Changing a nanobody against a DUF1659 protein

The target is a DUF1659 domain-containing protein from Phascolarctobacterium, possibly just one domain of it: MAIEKVMARRTLGISVKDGMNADGTDKLKTYSYSKLKDTAADADVLAVGKALGSLMNSEVAEVIVTEKSTLTEVM

The starting nanobody, numbered sequentially rather than by an antibody scheme: QVQLQESGGGLVQAGGSLRLSCAASGSSISSYLMGWYRQAPGKQRELVAVIYSEVTIYADSVKGRFTISRDNAKNTVYLQMDSLRPEDTAVYYCNALDVTDYSLHYWGQGTQVTVSS

Here is the predicted structure of the unmutated complex.
């Protein structure tokens, strides 16, 4: 019996600075965006994430890729 | 330097479709992050869709209804707008962003889209 892991979804998010927490750390706000093609290169995803921050006049803290996978038994 | 000219706007009934075009000159669009933005009266300009290489991004409000695409041979970016709603009424702008200098934006003049109920 074999277990297969299949990536089902890859999505782009960004976090931007949105003020300051009481302890002096940056307060972050996260935005989630569209599903990414499997063929999208990480460098291009990074460029788009930075561009999205620029367009909202915000300082980008992180460009985030979220990957969701399913696990299945293979007979 | 790139110059952008939008076209294809107009009046359409709710549920209808329009296709916007953004013709570019002066530089190849393949070098830029291309996008569509819209501004309704009294509102801030908002992102509609972006295309760069194999990456496309859509605003939640248009996802599943609008499709951004490009034709590098014609140096043109398109926005196919289906299932239009009155809330889609706005001036639509094309934008080119230089990915080597994120402050360098080039904007078209805009095209009006009006969706009647």
């Amino acid at each position: 019996m074999a277990i297969e892991k299949v990536m089902a979804r890859r999505t782009l998010g960004i976090s931007v600075k949105d003020g300051m927490n009481a302890d002096g750390t940056d307060k972050l706000k996260t935005y989630s965006y569209s599903k990414l093609k499997d063929t999208a290169a990480d460098a291009d995803v990074l460029a788009v994430g930075k561009a999205l921050g620029s367009l909202m006049n915000s300082e980008v803290a992180e460009v985030i890729v979220t990957e969701k996978s399913t696990l299945t038994e293979v007979m | 330097q790139v110059q952008l000219q939008e076209s294809g706007g107009g009046l359409v009934q709710a549920g209808g479709s329009l296709r916007l075009s953004c013709a570019a000159s002066g530089s190849s669009i393949s070098s830029y992050l291309m996008g569509w933005y819209r501004q309704a009266p009294g509102k801030q300009r908002e992102l509609v869709a972006v295309i760069y290489s194999e990456v496309t991004i859509y605003a939640d409000s248009v996802k599943g209804r609008f499709t951004i695409s490009r034709d590098n041979a014609k140096n043109t970016v398109y926005l196919q707008m289906d299932s239009l709603r009155p809330e889609d009424t706005a001036v639509y702008y094309c934008n080119a962003l230089d990915v080597t200098d994120y402050s360098l934006h080039y904007w078209g003049q805009g095209t009006q889209v009006t969706v009647s109920s």

Every structure and every shift in binding described here is a computer prediction, not a measurement.

Is predicted binding diminished in the S53N/V55K variant? Yes, greatly. In the starting binder's CDR2 loop, S53 hydrogen bonds to the target's D44, while V55 nestles against D44, V45 and V48 on a target helix. The variant has no reliable placement. A long, charged lysine probably suits that largely hydrophobic spot poorly, though the asparagine may share the blame.

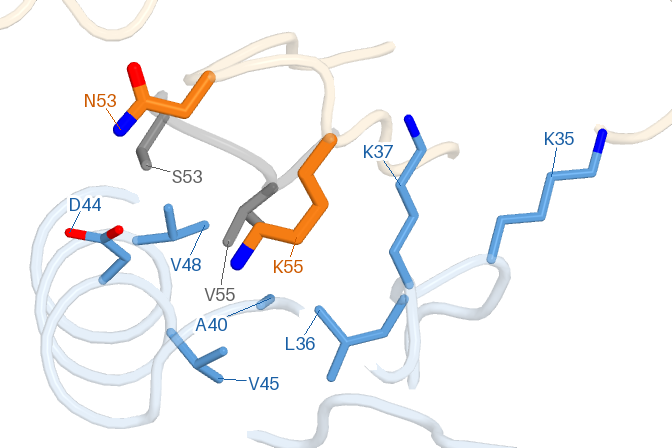
S53N/V55K near the target's D44, V45 and V48, with old side chains gray, new ones orange and target residues blue. Only one of the repeated predictions is pictured each time, with dashes for its possible hydrogen bonds; a bond that most other predictions lack is treated as absent in the text.

What happens to predicted affinity when E54Y/I57H is introduced? It falls steeply. The binder's E54 forms a salt bridge with K37 in a target loop, and I57 rests on the target's strand residues L12 and Y33. Tyrosine removes the charge and histidine brings polarity to a greasy patch. Either could explain why no convincing complex emerges.

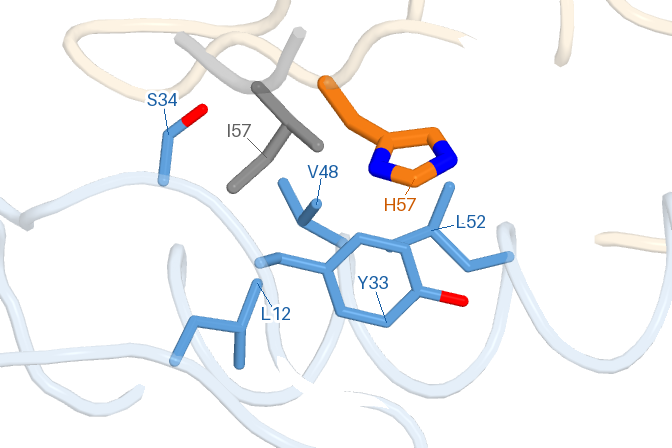
I57H beside the target's L12 and Y33.

Does V55Y/Y58S make this a better binder? No, it is predicted to be far worse, with no dependable binding position. The binder's Y58 hydrogen bonds to the target's S34 through the backbone, which serine could in principle also do. That points tentatively to crowding by the large ring replacing V55.

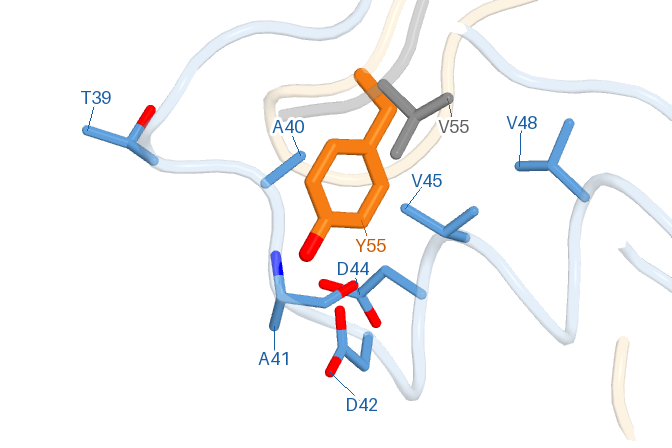
V55Y laid onto the earlier design's pose, near the target's D44, V45 and V48.

Say we engineer in S53D/Y102F: gain, loss or no real change? A large predicted loss, and the binder's placement becomes uncertain. In CDR3, Y102 lies against the target's K50 and A51 and makes a backbone hydrogen bond to S54. Phenylalanine removes only a hydroxyl, so the likelier culprit is the new aspartate, whose negative charge would face the target's D44.

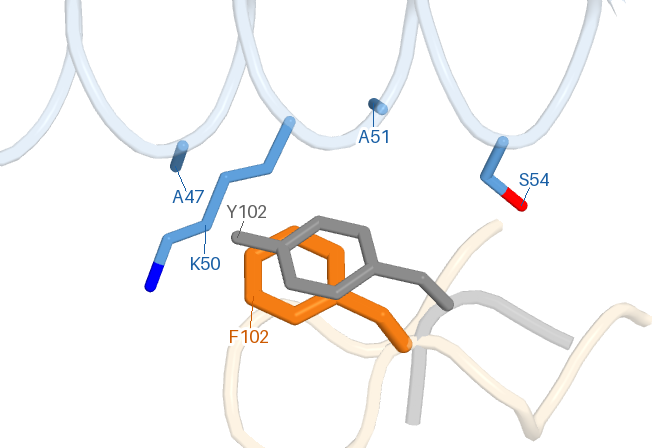
Y102F beside the target's K50, A51 and S54.

If I introduce I57Y/Y58A, does binding go down? Yes, it is predicted to drop. Tyrosine may fit the target's L12 and Y33 less well than isoleucine, while alanine strips the neighboring binder position of its ring. Without a trustworthy pose, the contacts cannot settle which matters. The starting design remains the current lead.

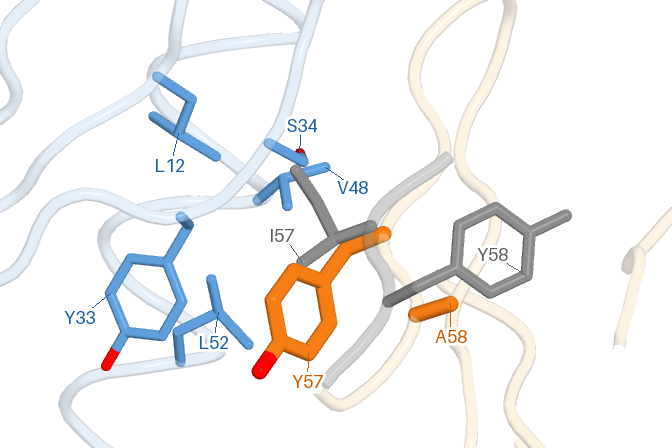
I57Y/Y58A near the target's L12, Y33 and S34.

Does Y102L/H105M weaken binding? No, predicted binding is about the same. Leucine preserves the tyrosine's contacts with the target's K50, A51 and S54, and methionine leans on the target's L55 as histidine does. The binder's L97 gains contact with that leucine while its Y37 loses it. Neither CDR3 ring seems essential, but the pair is not kept.

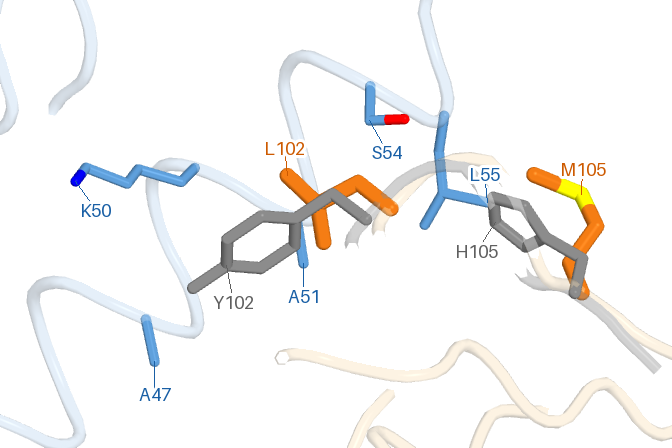
Y102L/H105M along the target's K50, A51, S54 and L55.

How does affinity respond to S53R/Y102L? It rises in the prediction, and this becomes the current lead. Arginine replaces serine's hydrogen bond to the target's D44 with a salt bridge. L102 rests on the target's K50, A51 and S54, without the backbone hydrogen bond. The binder's V50 and L97 pick up the target's L52 and L55 respectively, while its Y52 leaves A47. Since Y102L appeared in the neutral previous step, the new charge pair is the likelier source of the gain, though it is never tested alone.

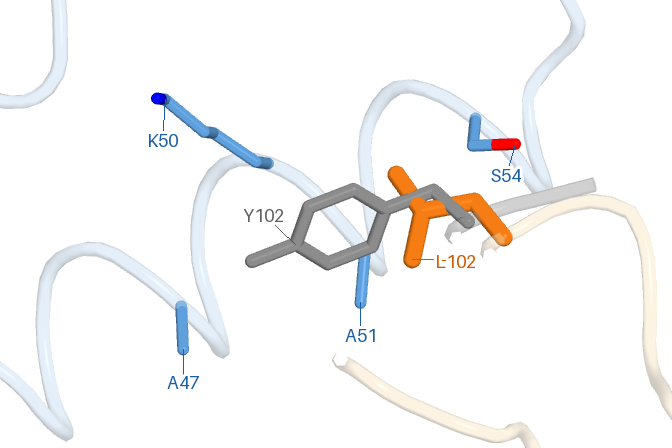
Y102L with the target's A47, K50, A51 and S54.

Does adding T56I/I57L make a better binder? Yes, the prediction improves, and both changes join the current lead. Binder position 56 only grazes the target's K37 before and after, and L57 covers the same L12 and Y33 as isoleucine. Elsewhere, L33 in the binder's CDR1 gains the target's L52, while L97 loses the target's L55. Leucine's different branching may let the surfaces settle together, but the contacts do not clearly explain the gain.

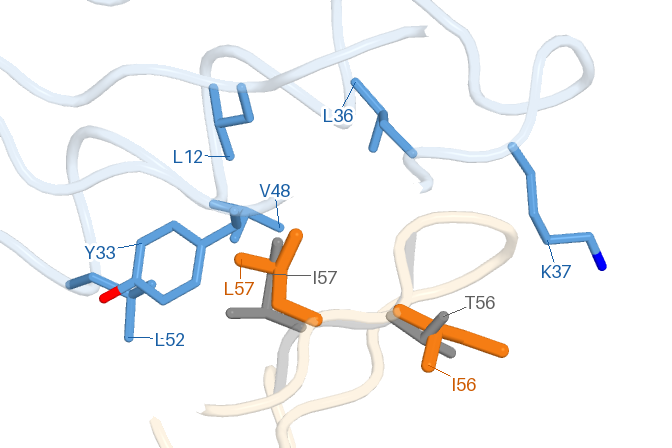
T56I/I57L near the target's L12, Y33 and K37.

Suppose we build in V50I/Y52W: is that a gain or a loss? A predicted loss. Both larger side chains keep their partners, binder position 50 on the target's L52 and position 52 on D44 and V48. However, the binder's L33 and framework residue L47 both lose the target's L52. The extra bulk may prop the surfaces apart.

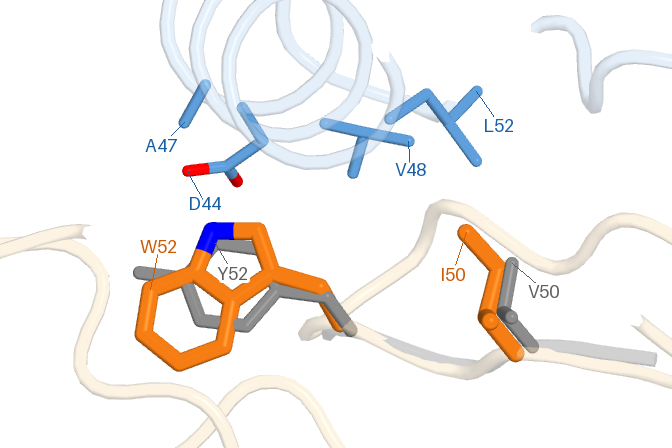
V50I/Y52W near the target's D44, V48 and L52.

So if I try L33I/L57V, does binding drop? Yes, it is expected to weaken. The shorter V57 still touches the target's Y33 but no longer reaches L12. The binder's I33 keeps the target's V48 while trading L52 for A47 and A51. A new hydrogen bond from H105 to the target's S54 apparently cannot offset the lost contact with the target's leucines.

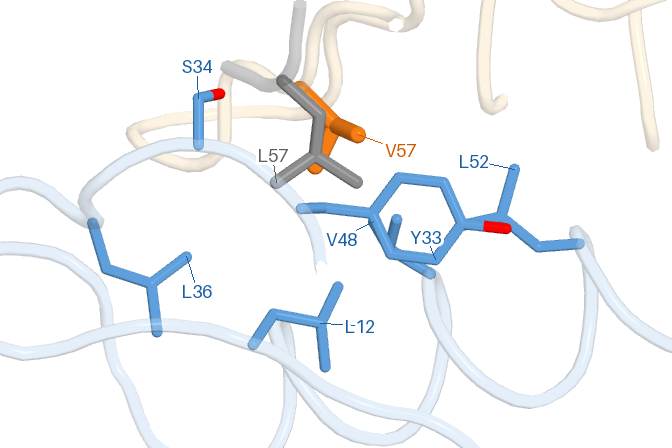
L57V beside the target's L12 and Y33.

Is binding diminished with E54Y/Y58V? Yes, sharply, according to the model. In the current lead, E54 pairs with the target's K37, hydrogen bonds to T39 and lies against T39 and A40. Tyrosine merely brushes this loop. The binder's Y58 has only a faint contact with the target's Y33, and valine has no steady one, so losing the glutamate probably matters more.

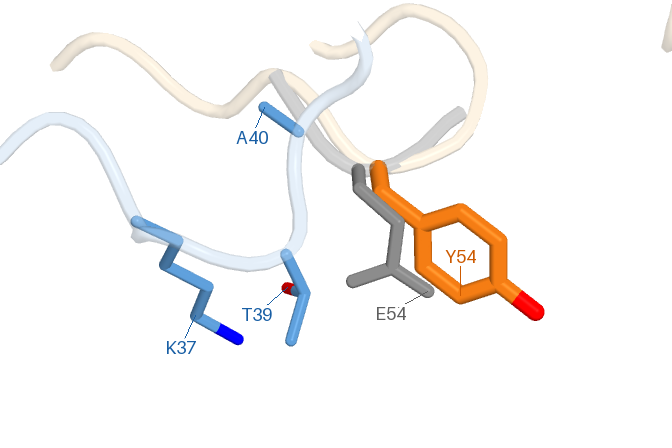
E54Y beside the target's K37, T39 and A40.

What does E54V/V55L do to affinity? Predicted affinity falls a long way. V54 retains only the target's A40, giving up the salt bridge and hydrogen bond. The binder's new leucine keeps V45 and V48 and trades D44 for L36 and A40. Fresh contacts appear elsewhere, including the binder's V99 on the target's A47, but they do not seem to replace what the glutamate provides.

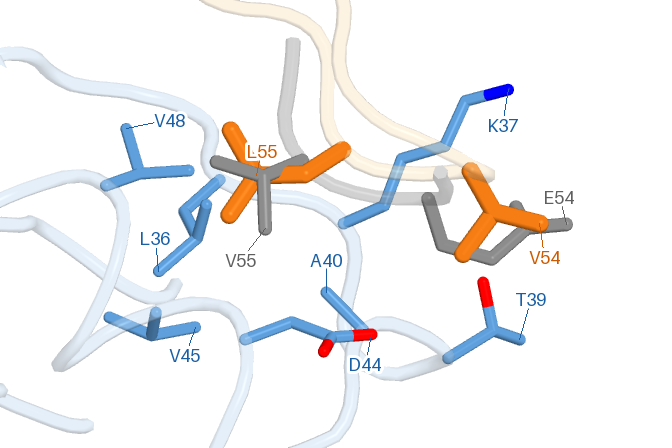
E54V/V55L among the target's L36, K37, A40, V45 and V48.

Does V55R/L57V improve the binder? No, it is predicted to be much worse, with no settled pose. L57V has already appeared in a milder loss that kept its pose, which casts suspicion on the arginine. Even with the target's D44 nearby, a long, charged side chain looks ill suited to the valine's seat against V45 and V48.

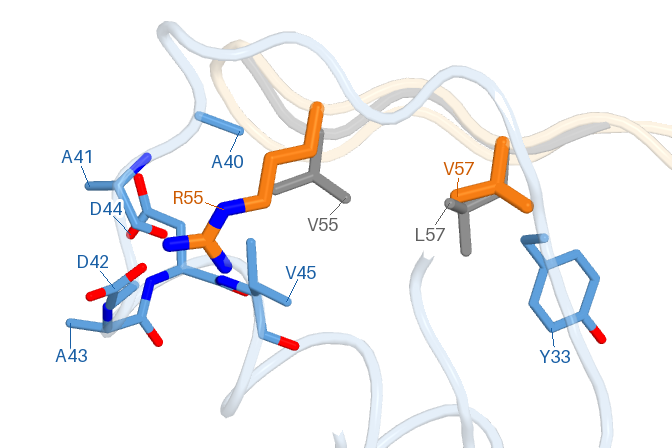
V55R/L57V laid onto the earlier design's pose, near the target's Y33, D44 and V45.

Say we make Y52W/Y58H: gain, loss or no real change? A loss, the model predicts. Tryptophan keeps the target's D44 and V48 and adds a hydrogen bond to D44, while H58, like the tyrosine, hardly touches the target's Y33. The binder's L97 regains the target's L55, but its L33 again loses L52. An extra hydrogen bond need not mean a better fit.

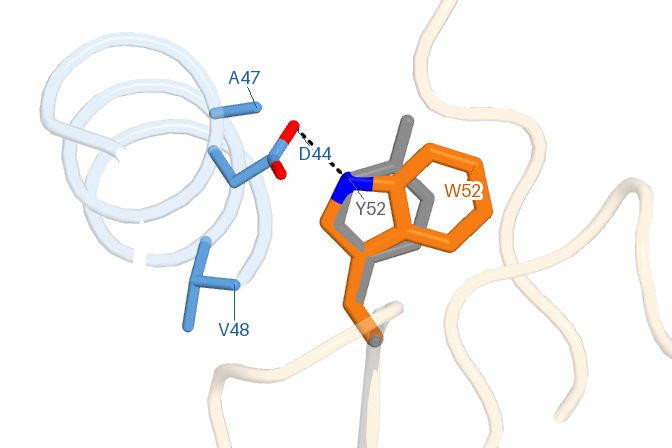
Y52W beside the target's D44, A47 and V48.

If I put in L57F/L102S, does binding go down? Yes, predicted binding drops heavily. F57 keeps the target's Y33 but swaps L12 for L52. Serine hydrogen bonds to the target's S54 but gives up leucine's packing on K50, A51 and S54. The binder's L33 also loses the target's L52, and contacts around S34 and T39 shift. Both changes disturb packing, so either could be responsible.

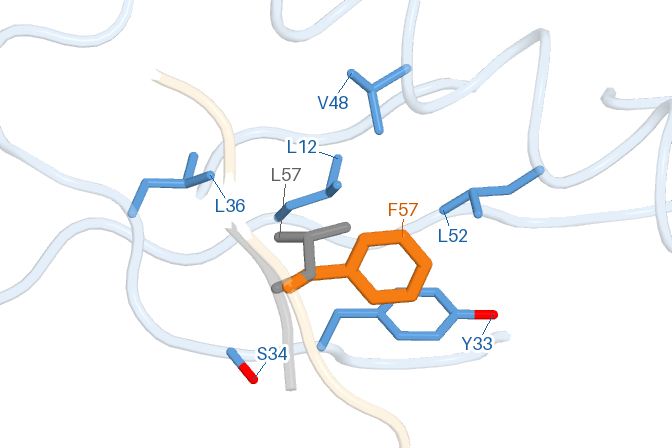
L57F among the target's L12, Y33 and L52.

Is the Y52W/E54R variant weaker? Yes, far weaker in the prediction. W52 holds the tyrosine's contacts with the target's D44 and V48, but R54 touches only T39, with no salt bridge or hydrogen bond. The other Y52W variants lose less, which suggests an added cost from putting a positive charge near the target's K37.

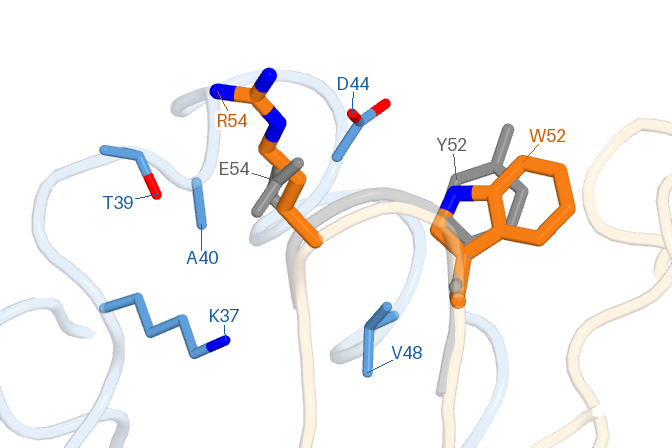
Y52W/E54R near the target's K37, T39, D44 and V48.

Where does affinity go with R53W/V55G? Far down, by prediction, and no credible pose remains. Tryptophan cannot reproduce arginine's salt bridge to the target's D44. Glycine leaves no side chain to lie against V45 and V48, and may also loosen CDR2. The two effects cannot be separated here.

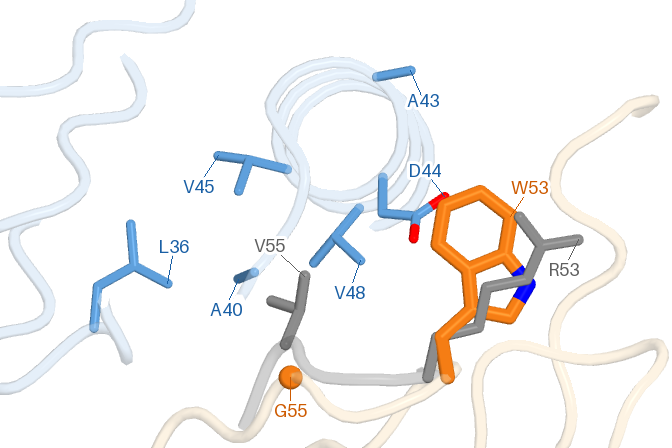
R53W/V55G laid onto the earlier design's pose, near the target's D44, V45 and V48.

Does L102T/H105I make a better binder? No, it is predicted to be much the same, so the current lead stays. Threonine gives up the target's K50 but still rests on A51 and S54, and it hydrogen bonds to S54. Isoleucine takes over histidine's contact with the target's L55. These CDR3 positions seem to accept several ways of covering the helix.

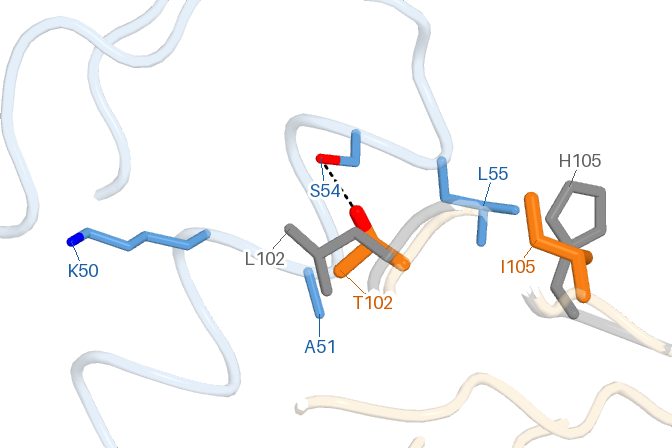
L102T/H105I along the target's K50, A51, S54 and L55.

Suppose we introduce V55N/L97V: gain, loss or neither? A large predicted loss. The polar N55 keeps only the target's V48, and neighboring E54 loses its salt bridge to K37. V97 keeps leucine's contact with the target's A51 and adds L55. Despite some new contacts along the helix, the binder's L47 also loses the target's L52. Disruption of CDR2 seems the likelier cause.

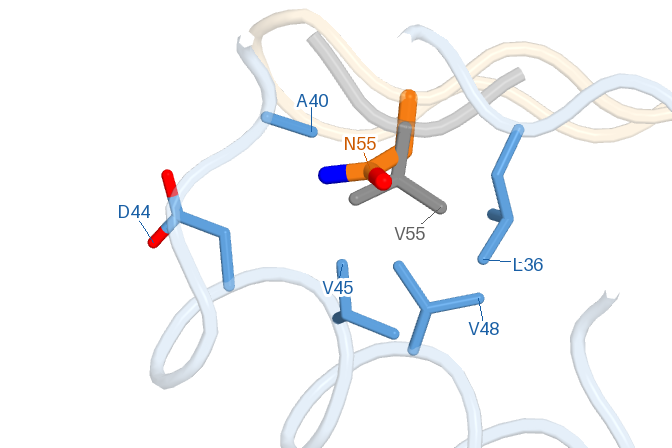
V55N near the target's D44, V45 and V48.

The best design overall carries S53R/T56I/I57L/Y102L. It is predicted to bind far better than the start, with moderate confidence in the modelled interface.

Its sequence is: QVQLQESGGGLVQAGGSLRLSCAASGSSISSYLMGWYRQAPGKQRELVAVIYREVILYADSVKGRFTISRDNAKNTVYLQMDSLRPEDTAVYYCNALDVTDLSLHYWGQGTQVTVSS

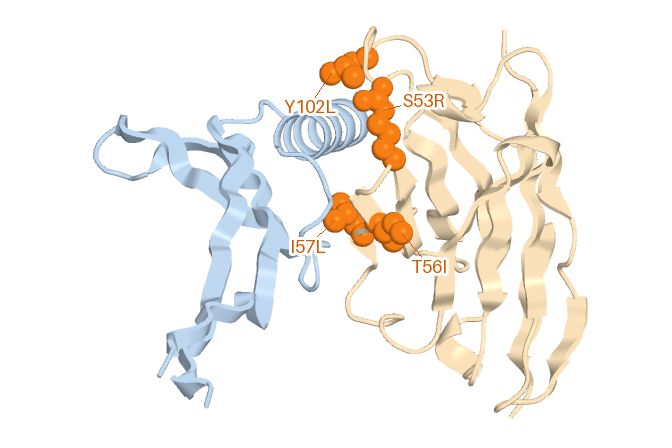
The whole final complex, with the target pale blue, the binder pale orange and the side chains that differ from the start as orange spheres.

For this target, the predictions favor a CDR2 with matched charges beside compact hydrophobic side chains. Binder position 53 does best as arginine facing the target's D44, and position 54 as glutamate facing K37 and T39. Valine at 55 fits against the target's V45 and V48, and leucine at 57 spans L12 and Y33. Tyrosine at 52 and the binder's L33, L47 and V50 complete the packing around the target's V48 and L52. CDR3 looks more forgiving: L97 covers the target's A51, while leucine or threonine at 102 and histidine, methionine or isoleucine at 105 can cover the end of the helix.

The predictions disfavor an acid at binder position 53, removing the acid at 54, tryptophan at 52, and a ring or a shorter side chain at 57. Every variant that replaces V55 or E54 fares far worse, and every one that replaces Y58 also loses, despite that residue's slight contact. Because the changes all come in pairs, these preferences are inferences from recurring patterns.